# An antibody Fv against a DUF1059 domain-containing protein

The target is a DUF1059 domain-containing protein, possibly one domain of a longer chain. Its site is almost entirely helical, mixing methionines and aromatic residues with charged side chains.

Target sequence: MKTMTCKQLGGTCDTEFHATSIEEMAELSKKHAMEMIKNGDEPHTKAMREMQELMHFPEGMNAWYENKRKTFDRLPHAEFK

Starting heavy (HC) and light (LC) variable domains: VH: QVQLVQSGAEVKKPGSSVKVSCRASGGIFSLYVYSWVRQAPGQGLEWMGGIVPLFKTAHYAQKFQGRVTITADASTSTAYMELSSLRSEDTAVYYCARHEIFFPFSTTDDSDSSDYWGQGTLVTVSS VL: AIRMTQSPSSVSASVGDRVTITCRASQSIIFFLAWYQQKPGKAPKLLIYSASRLASGVPSRFSGSGSGTDFTLTISSLQPEDFATYYCQQLSPIQSTFGPGTKVDIK

Predicted starting complex, target first:
Amino acid sequence: MKTMTCKQLGGTCDTEFHATSIEEMAELSKKHAMEMIKNGDEPHTKAMREMQELMHFPEGMNAWYENKRKTFDRLPHAEFK
Amino acid sequence: QVQLVQSGAEVKKPGSSVKVSCRASGGIFSLYVYSWVRQAPGQGLEWMGGIVPLFKTAHYAQKFQGRVTITADASTSTAYMELSSLRSEDTAVYYCARHEIFFPFSTTDDSDSSDYWGQGTLVTVSS
Amino acid sequence: AIRMTQSPSSVSASVGDRVTITCRASQSIIFFLAWYQQKPGKAPKLLIYSASRLASGVPSRFSGSGSGTDFTLTISSLQPEDFATYYCQQLSPIQSTFGPGTKVDIK
């Protein structure tokens, strides 16, 4: 189990996500971001729009993906109860 | 139910414009991507562009840049595609489709928002 | 723009056969790829998203695999209703491209 924040995944807040894979981490982050956007949160709406624009070509998508995977891989394991 | 209902078939002359509508029901209209895809007779699928109404931004395939305008009207839950300077090779069935907003790692969060397509609109451009 | 290719362009197969369709991107798209089925006169239907994830309501005989530039759609045991044309699609929030299609005919 590893921990990342919303900010570490491209968002705007300190909400923590706990997951065993980068894919699971991304799903938790997506769920959080969509909830904030549905509630009209402008910072998360702006962040999502900017992330979409950053990923307008394959090199950008690849660079972003690899950066987050490397960040996840370096994180320590934590045990939650 | 998610349903996308498109405007009816049109016959157009070369050099004119066409505007196709796509009325969506189900879900929150502004929170999805609405894409336009065409298919000429006997040909494959061709992506034209799309819009996210929440962001009020549209993106276009390079081939159509300058000839296509994609818009959305949240008050009527309707997306539009307008193609100008029509040529005979623009004869095709035009589809609208609804997709999740793009997320780079996974999209398992909302299986109810699976890909949905309109019935298609035949546009015939004849001289 | 990313170019997408598919192989084969068409295939004839018997009910029960294993059918494999490949899709290649001109640049890495990681796993941002979808597969669609289209029958004559109908809109496309999503089969696979994110390269390998089965869409809701799609039979388990359909599967997707691959990442980077090379992707595969597999029909493990072809059924009469699988006569259709299959397209891959590269997905991006700003740009998208379909492959040219693969027609599957049932013998």

Numbering is sequential along each chain, not by an antibody scheme, and residues without HC or LC belong to the target. All structures and binding effects here come from computation rather than measurement. Each candidate is built from and compared with the working design, the best so far.

## HC CDR3 and the LC loops

Predicted binding verdict for HC p.Phe105Tyr with LC p.Pro93Gln: worsened. HC Phe105, in CDR3, lies against Ile22, Ala26, Trp64, Tyr65 and Lys68, while LC Pro93, in its own CDR3, touches Gln52. A hydroxyl may be awkward in that largely nonpolar pocket, and replacing proline may loosen the LC loop. The candidate has no reliable pose, however, so neither idea can be checked.

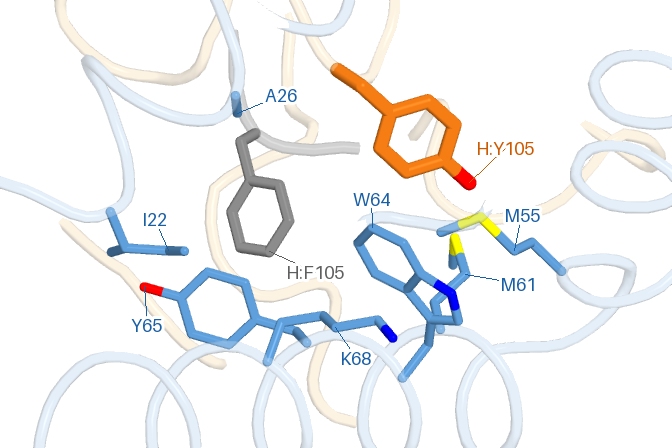
HC p.Phe105Tyr overlaid on the earlier pose near Ile22, Trp64 and Tyr65, with the old side chain gray, the new one orange and target residues blue. Only one of the repeated predictions is pictured each time, with dashes for its possible hydrogen bonds; a bond that most other predictions lack is treated as absent in the text.

The HC p.Thr108His, LC p.Ser28His candidate shows essentially unchanged predicted binding. HC His108 rests on Lys30, which the threonine only grazes. In CDR1, LC His28 keeps the serine's faint contact with Pro58 but not with Asn62. Both positions seem peripheral in this pose, and neither change is kept.

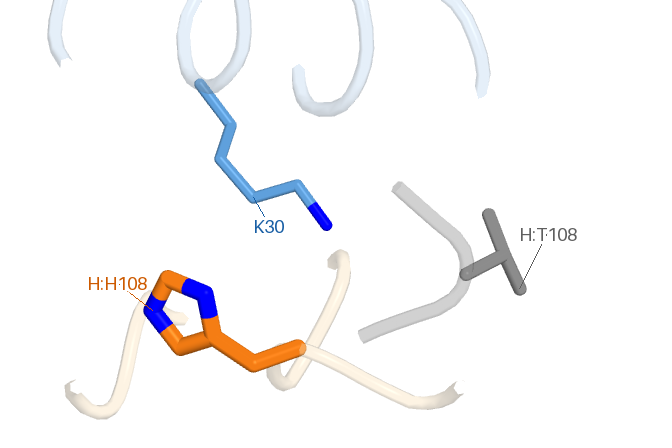
HC p.Thr108His beside Lys30, with the old binder overlaid on the new pose.

One would expect HC p.Phe103Glu with LC p.Gln95Ser to bind about as tightly as the working design. HC Phe103 covers Lys30, Met34 and Met48; the glutamate retains only Lys30 and sits near the like-charged Glu27. LC position 95 skims His56 either way. New backbone hydrogen bonds, from HC Ile101 to Lys30 and LC Ser28 to Asn62, may offset the lost packing. The starting design stays.

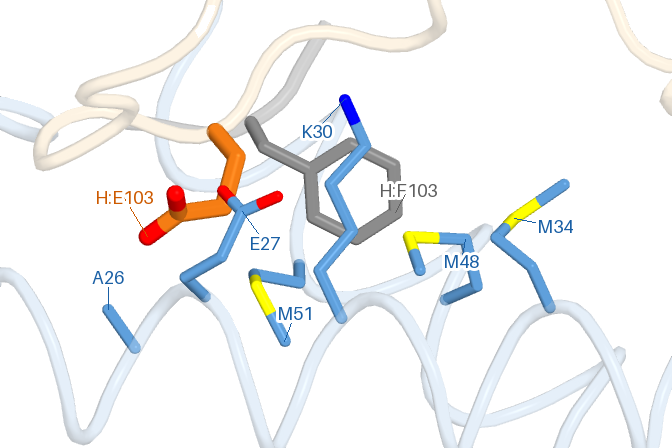
HC p.Phe103Glu among Glu27, Lys30, Met34 and Met48.

For HC p.Thr108Arg with LC p.Ile94Val, the computed binding outlook is likely neutral. The arginine finds no lasting partner, giving up the threonine's marginal touch on Lys30. The shorter LC Val94 keeps His56 but loses Glu53, while LC Ser92 picks up Met61. These small exchanges appear to balance, and the pair is dropped.

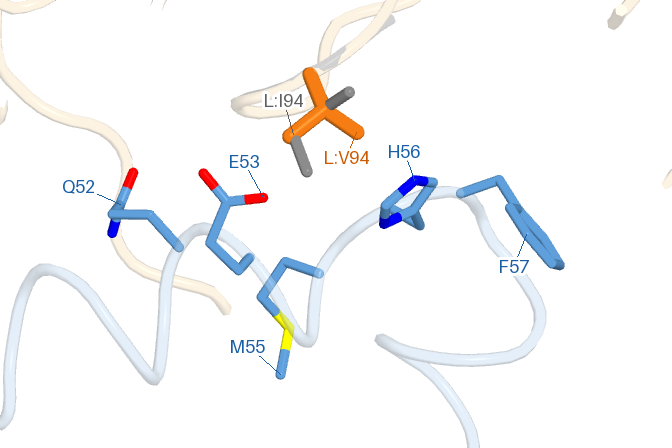
LC p.Ile94Val near Glu53 and His56.

When HC p.Ser106Thr and LC p.Phe32Trp are applied, modelled binding stays about level. HC position 106 loses its hydrogen bond to Glu27, and HC Phe103 leaves Met34. LC Trp32 sits on Met61 as the phenylalanine does, so the larger ring finds no new partner. Neither change carries forward.

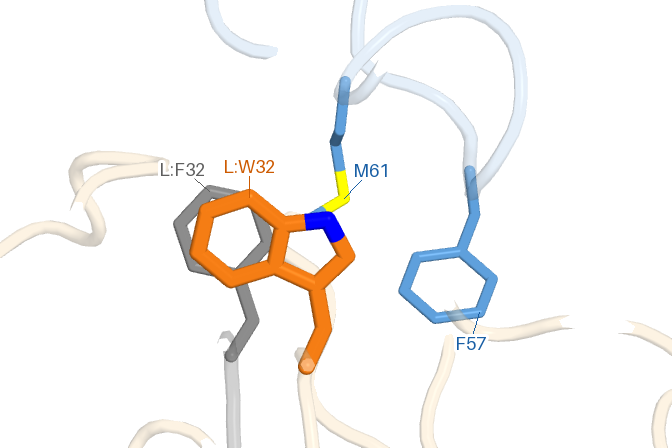
LC p.Phe32Trp beside Phe57 and Met61.

## The CDR3 loops around Met61, His56 and Lys30

Predicted binding verdict for HC p.Pro104Val with LC p.Gln95Ile: improved. The pose shifts, and HC position 104 trades Met51, Met55 and Trp64 for Met61. LC Ile95 settles against His56 and Phe57, where glutamine hardly reaches the histidine. HC Phe102 replaces HC Phe103 on Lys30 but loses its backbone hydrogen bond to Gln52, which HC Phe55 now touches. A branched hydrocarbon plausibly suits the His56 and Phe57 rings, though losing the proline could matter as much. This becomes the working design.

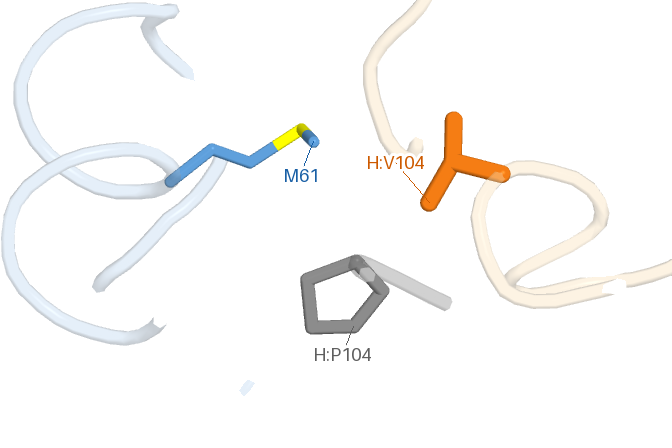
HC p.Pro104Val beside Met61, with the old binder overlaid on the new pose.

The HC p.Phe103Asp candidate shows about the same predicted binding. The phenylalanine now has no stable target contact, and the aspartate only brushes Lys30, while HC Ser106 loses a hydrogen bond to that lysine. As with the earlier glutamate, the ring appears dispensable, but the change is not adopted.

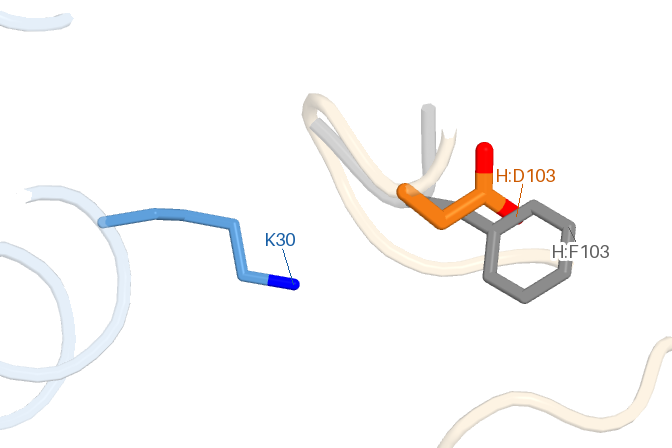
HC p.Phe103Asp near Lys30.

## LC CDR1 and the Glu27–Lys30 face

One would expect LC p.Ile30Gly to bind far more weakly than the working design. The isoleucine lies across Asn62 and Tyr65; glycine offers only a backbone hydrogen bond to Asn62, and LC Ile94 also slips off His56. This lone change suggests that the hydrocarbon side chain matters, both for covering the tyrosine and perhaps for steadying the loop. LC Ile30 stays.

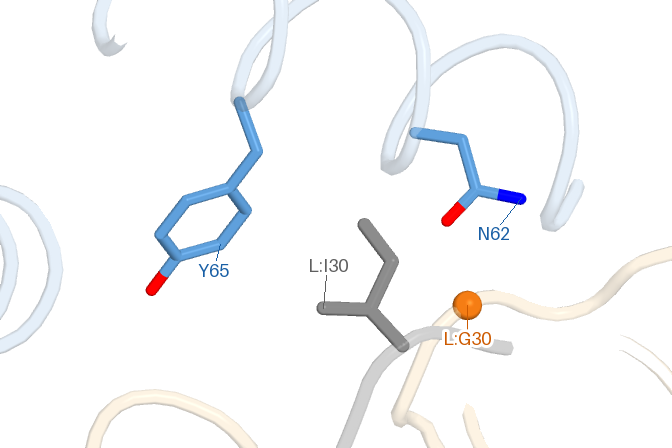
LC p.Ile30Gly beside Asn62 and Tyr65.

For HC p.Glu100Asp with HC p.Thr107Gly, the computed binding outlook is strongly negative. The shorter acid preserves the salt bridge to Lys30, but glycine loses the threonine's backbone and side-chain hydrogen bonds to Glu27. HC Phe105 also leaves Met55, and LC Ile94 leaves His56. A more flexible, less anchored CDR3 is a plausible cause, although the aspartate may contribute. Both changes are discarded.

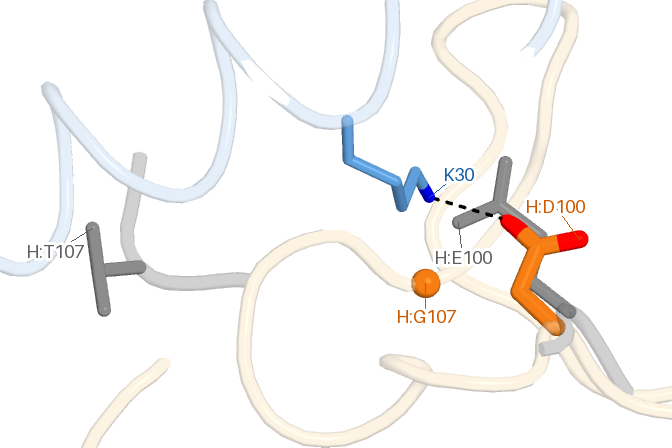
HC p.Thr107Gly and HC p.Glu100Asp with Lys30, the old binder overlaid on the new pose.

## The methionine patch and its borders

When HC p.Phe105Leu is applied, binding is predicted to strengthen. The phenylalanine contacts Ala26, Met55 and Trp64, whereas leucine reaches Lys30 and Met61. A smaller, still nonpolar side chain may fit better between the methionine and the lysine's hydrocarbon stem. The gain belongs to this change alone, which joins the working design.

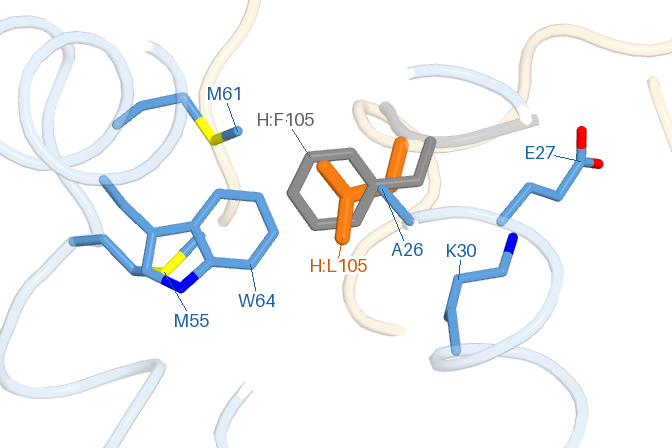
HC p.Phe105Leu among Ala26, Lys30, Met55, Met61 and Trp64.

Predicted binding verdict for HC p.Val104Tyr with LC p.Ile95Ala: worsened. The tyrosine adds Met55 to the valine's Met61 contact, but HC Phe102 loses Met51 and Met55, and HC Leu105 loses Met61, hinting at crowding. Alanine gives up LC Ile95's hold on His56, Phe57 and Pro58, including a backbone hydrogen bond to His56. A new bond from HC His59 to Glu53 does not appear to compensate, and the pair is set aside.

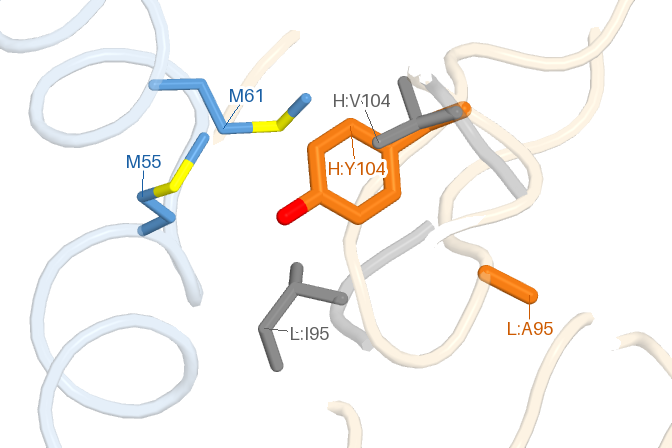
LC p.Ile95Ala and HC p.Val104Tyr with Met55 and Met61, the old binder overlaid on the new pose.

The HC p.Phe55Asp, HC p.Phe102Asp candidate shows greatly reduced predicted binding. HC Phe55, in CDR2, covers Met48, Arg49 and Gln52, while HC Phe102 spans Lys30, Met48, Met51, Gln52 and Met55. No dependable pose emerges with the aspartates. Small charged groups probably make poor substitutes for rings on this methionine-rich surface, even with basic residues nearby, so both phenylalanines remain.

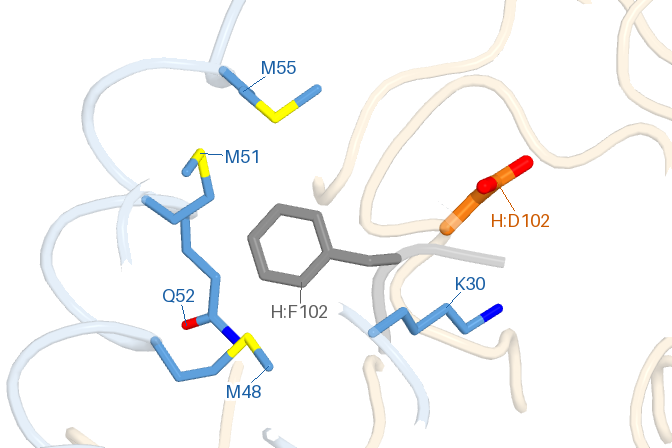
HC p.Phe102Asp among Lys30, Met48, Met51, Gln52 and Met55.

One would expect HC p.Phe102Leu with LC p.Phe31Ser to bind much more weakly than the working design. Leucine keeps the ring's partners except Met55, while serine abandons LC Phe31's contacts with Glu23 and Tyr65. LC Ile30 also loses Glu66, and HC Leu105 loses Met61. New hydrogen bonds to Arg49 and Lys31 seem insufficient to replace the aromatic packing. Either change could dominate, and neither is kept.

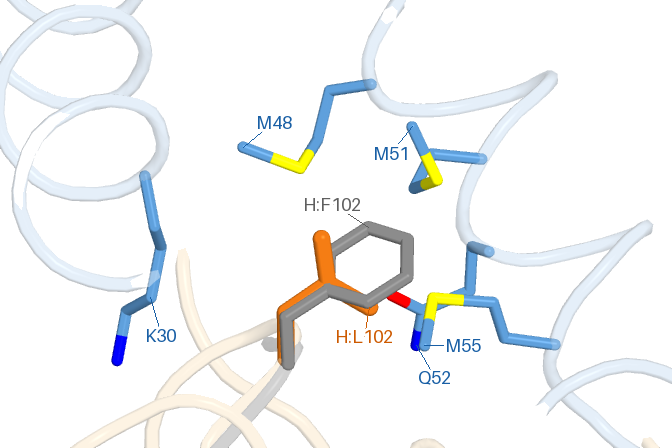
HC p.Phe102Leu among Lys30, Met48, Met51, Gln52 and Met55.

## Glu27 and the Met55–His56 backbone

For HC p.Thr107Val with LC p.Pro93Val, the computed binding outlook is likely positive. HC Val107 forgoes the hydroxyl's hydrogen bonds to Glu23 and Glu27, but nestles against both and retains the backbone bond to Glu27. LC Val93 loses the proline's contacts with His56 and Met61, keeps Met55 and forms a backbone-to-backbone hydrogen bond with it. Unlike proline, valine has an amide hydrogen to donate, which may help. HC Leu105 also moves from Met61 to Met55. Both changes enter the working design, their separate shares unknown.

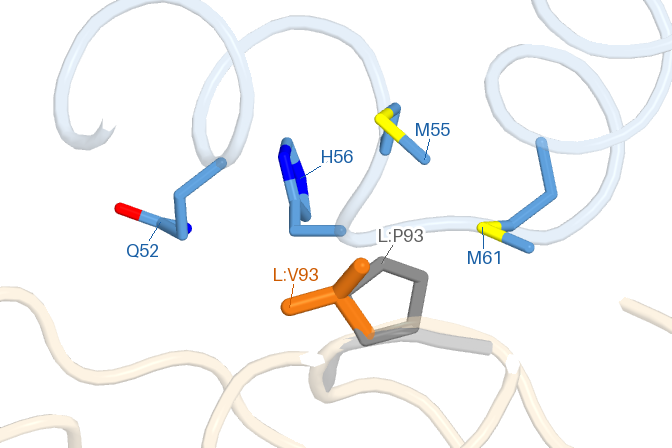
LC p.Pro93Val near Gln52, Met55, His56 and Met61.

When HC p.Phe103Asp and HC p.Thr108Phe are applied, modelled binding weakens sharply. The aspartate again just grazes Lys30, replacing a ring with no firm contact. HC Thr108 by now hydrogen-bonds to Glu27; phenylalanine bonds to it through the backbone and spreads over Glu24, Glu27 and Leu28. Meanwhile HC Val104 leaves Met61, HC Leu105 leaves Met55 and HC Thr57 loses its bond to Gln52. The aspartate alone is neutral in an earlier design, so the new ring may be displacing the loop, though it is not tested separately. The pair is dropped.

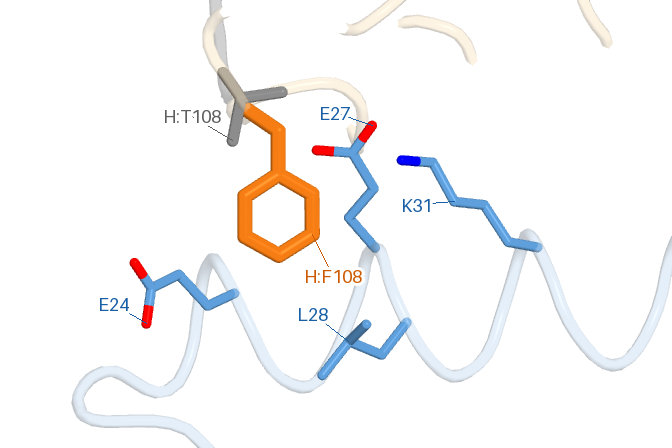
HC p.Thr108Phe beside Glu24, Glu27, Leu28 and Lys31.

Predicted binding verdict for LC p.Val93Pro with LC p.Ile94Val: worsened. Proline touches Met55 and Met61 but loses the backbone hydrogen bond to Met55. LC Val94 keeps Gln52 while losing both packing and backbone bonding with His56, and HC His59 loses its bond there too. Valine at LC 94 is tolerated in the starting pose, so the cost may reflect the proline or the loop's newer backbone pairing. The working design stands.

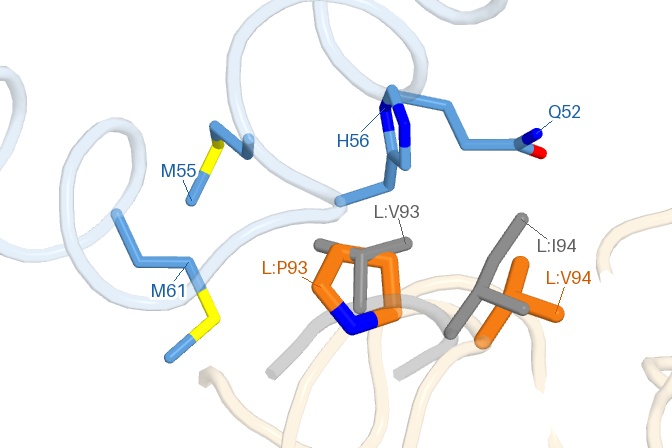
LC p.Val93Pro and LC p.Ile94Val near Gln52, Met55, His56 and Met61.

## The resulting interface

The best design carries HC p.Pro104Val, p.Phe105Leu and p.Thr107Val with LC p.Pro93Val and p.Gln95Ile. It is predicted to bind far better than the start, with a confidently modelled interface.

Its sequences: VH: QVQLVQSGAEVKKPGSSVKVSCRASGGIFSLYVYSWVRQAPGQGLEWMGGIVPLFKTAHYAQKFQGRVTITADASTSTAYMELSSLRSEDTAVYYCARHEIFFVLSVTDDSDSSDYWGQGTLVTVSS VL: AIRMTQSPSSVSASVGDRVTITCRASQSIIFFLAWYQQKPGKAPKLLIYSASRLASGVPSRFSGSGSGTDFTLTISSLQPEDFATYYCQQLSVIISTFGPGTKVDIK

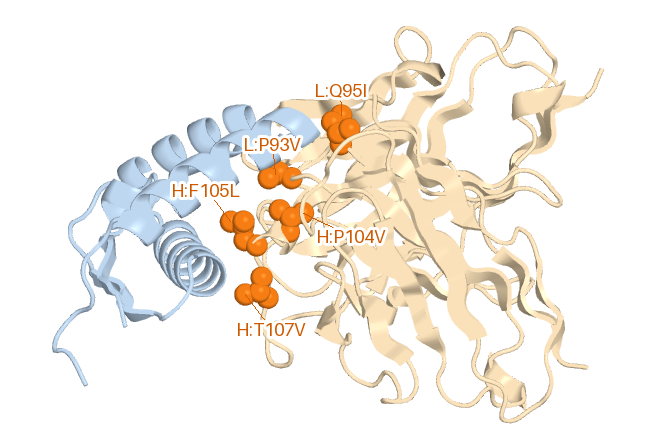
The whole final complex, with the target pale blue, the binder pale orange and side chains that differ from the start as orange spheres.

The predictions favor nonpolar cover for the target's methionines: phenylalanines at HC 55 and 102 over the Met48–Gln52 stretch, valine at HC 104 on Met61, and leucine at HC 105 against Lys30, Met55 and Trp64. Around Tyr65, they favor isoleucine at LC 30, with aromatic rings at LC 31 and 32. Along Met55 to Pro58, they favor valine, isoleucine and isoleucine at LC 93 to 95, combining packing with backbone hydrogen bonds.

On the charged face, the favored arrangement pairs HC Glu100 and Ser106 with Lys30, and HC Thr108 and Ser111 with Glu27. HC 107 appears to need a branched side chain and its backbone bond to Glu27 more than a hydroxyl. HC 103 seems comparatively permissive.

The predictions argue most directly against glycine at LC 30. With less certainty, because the changes come in pairs, they discourage acids on the methionine patch, glycine at HC 107, tyrosine at HC 104 or 105, phenylalanine at HC 108, proline or glutamine at LC 93, and smaller side chains at HC 102, LC 31 or LC 95.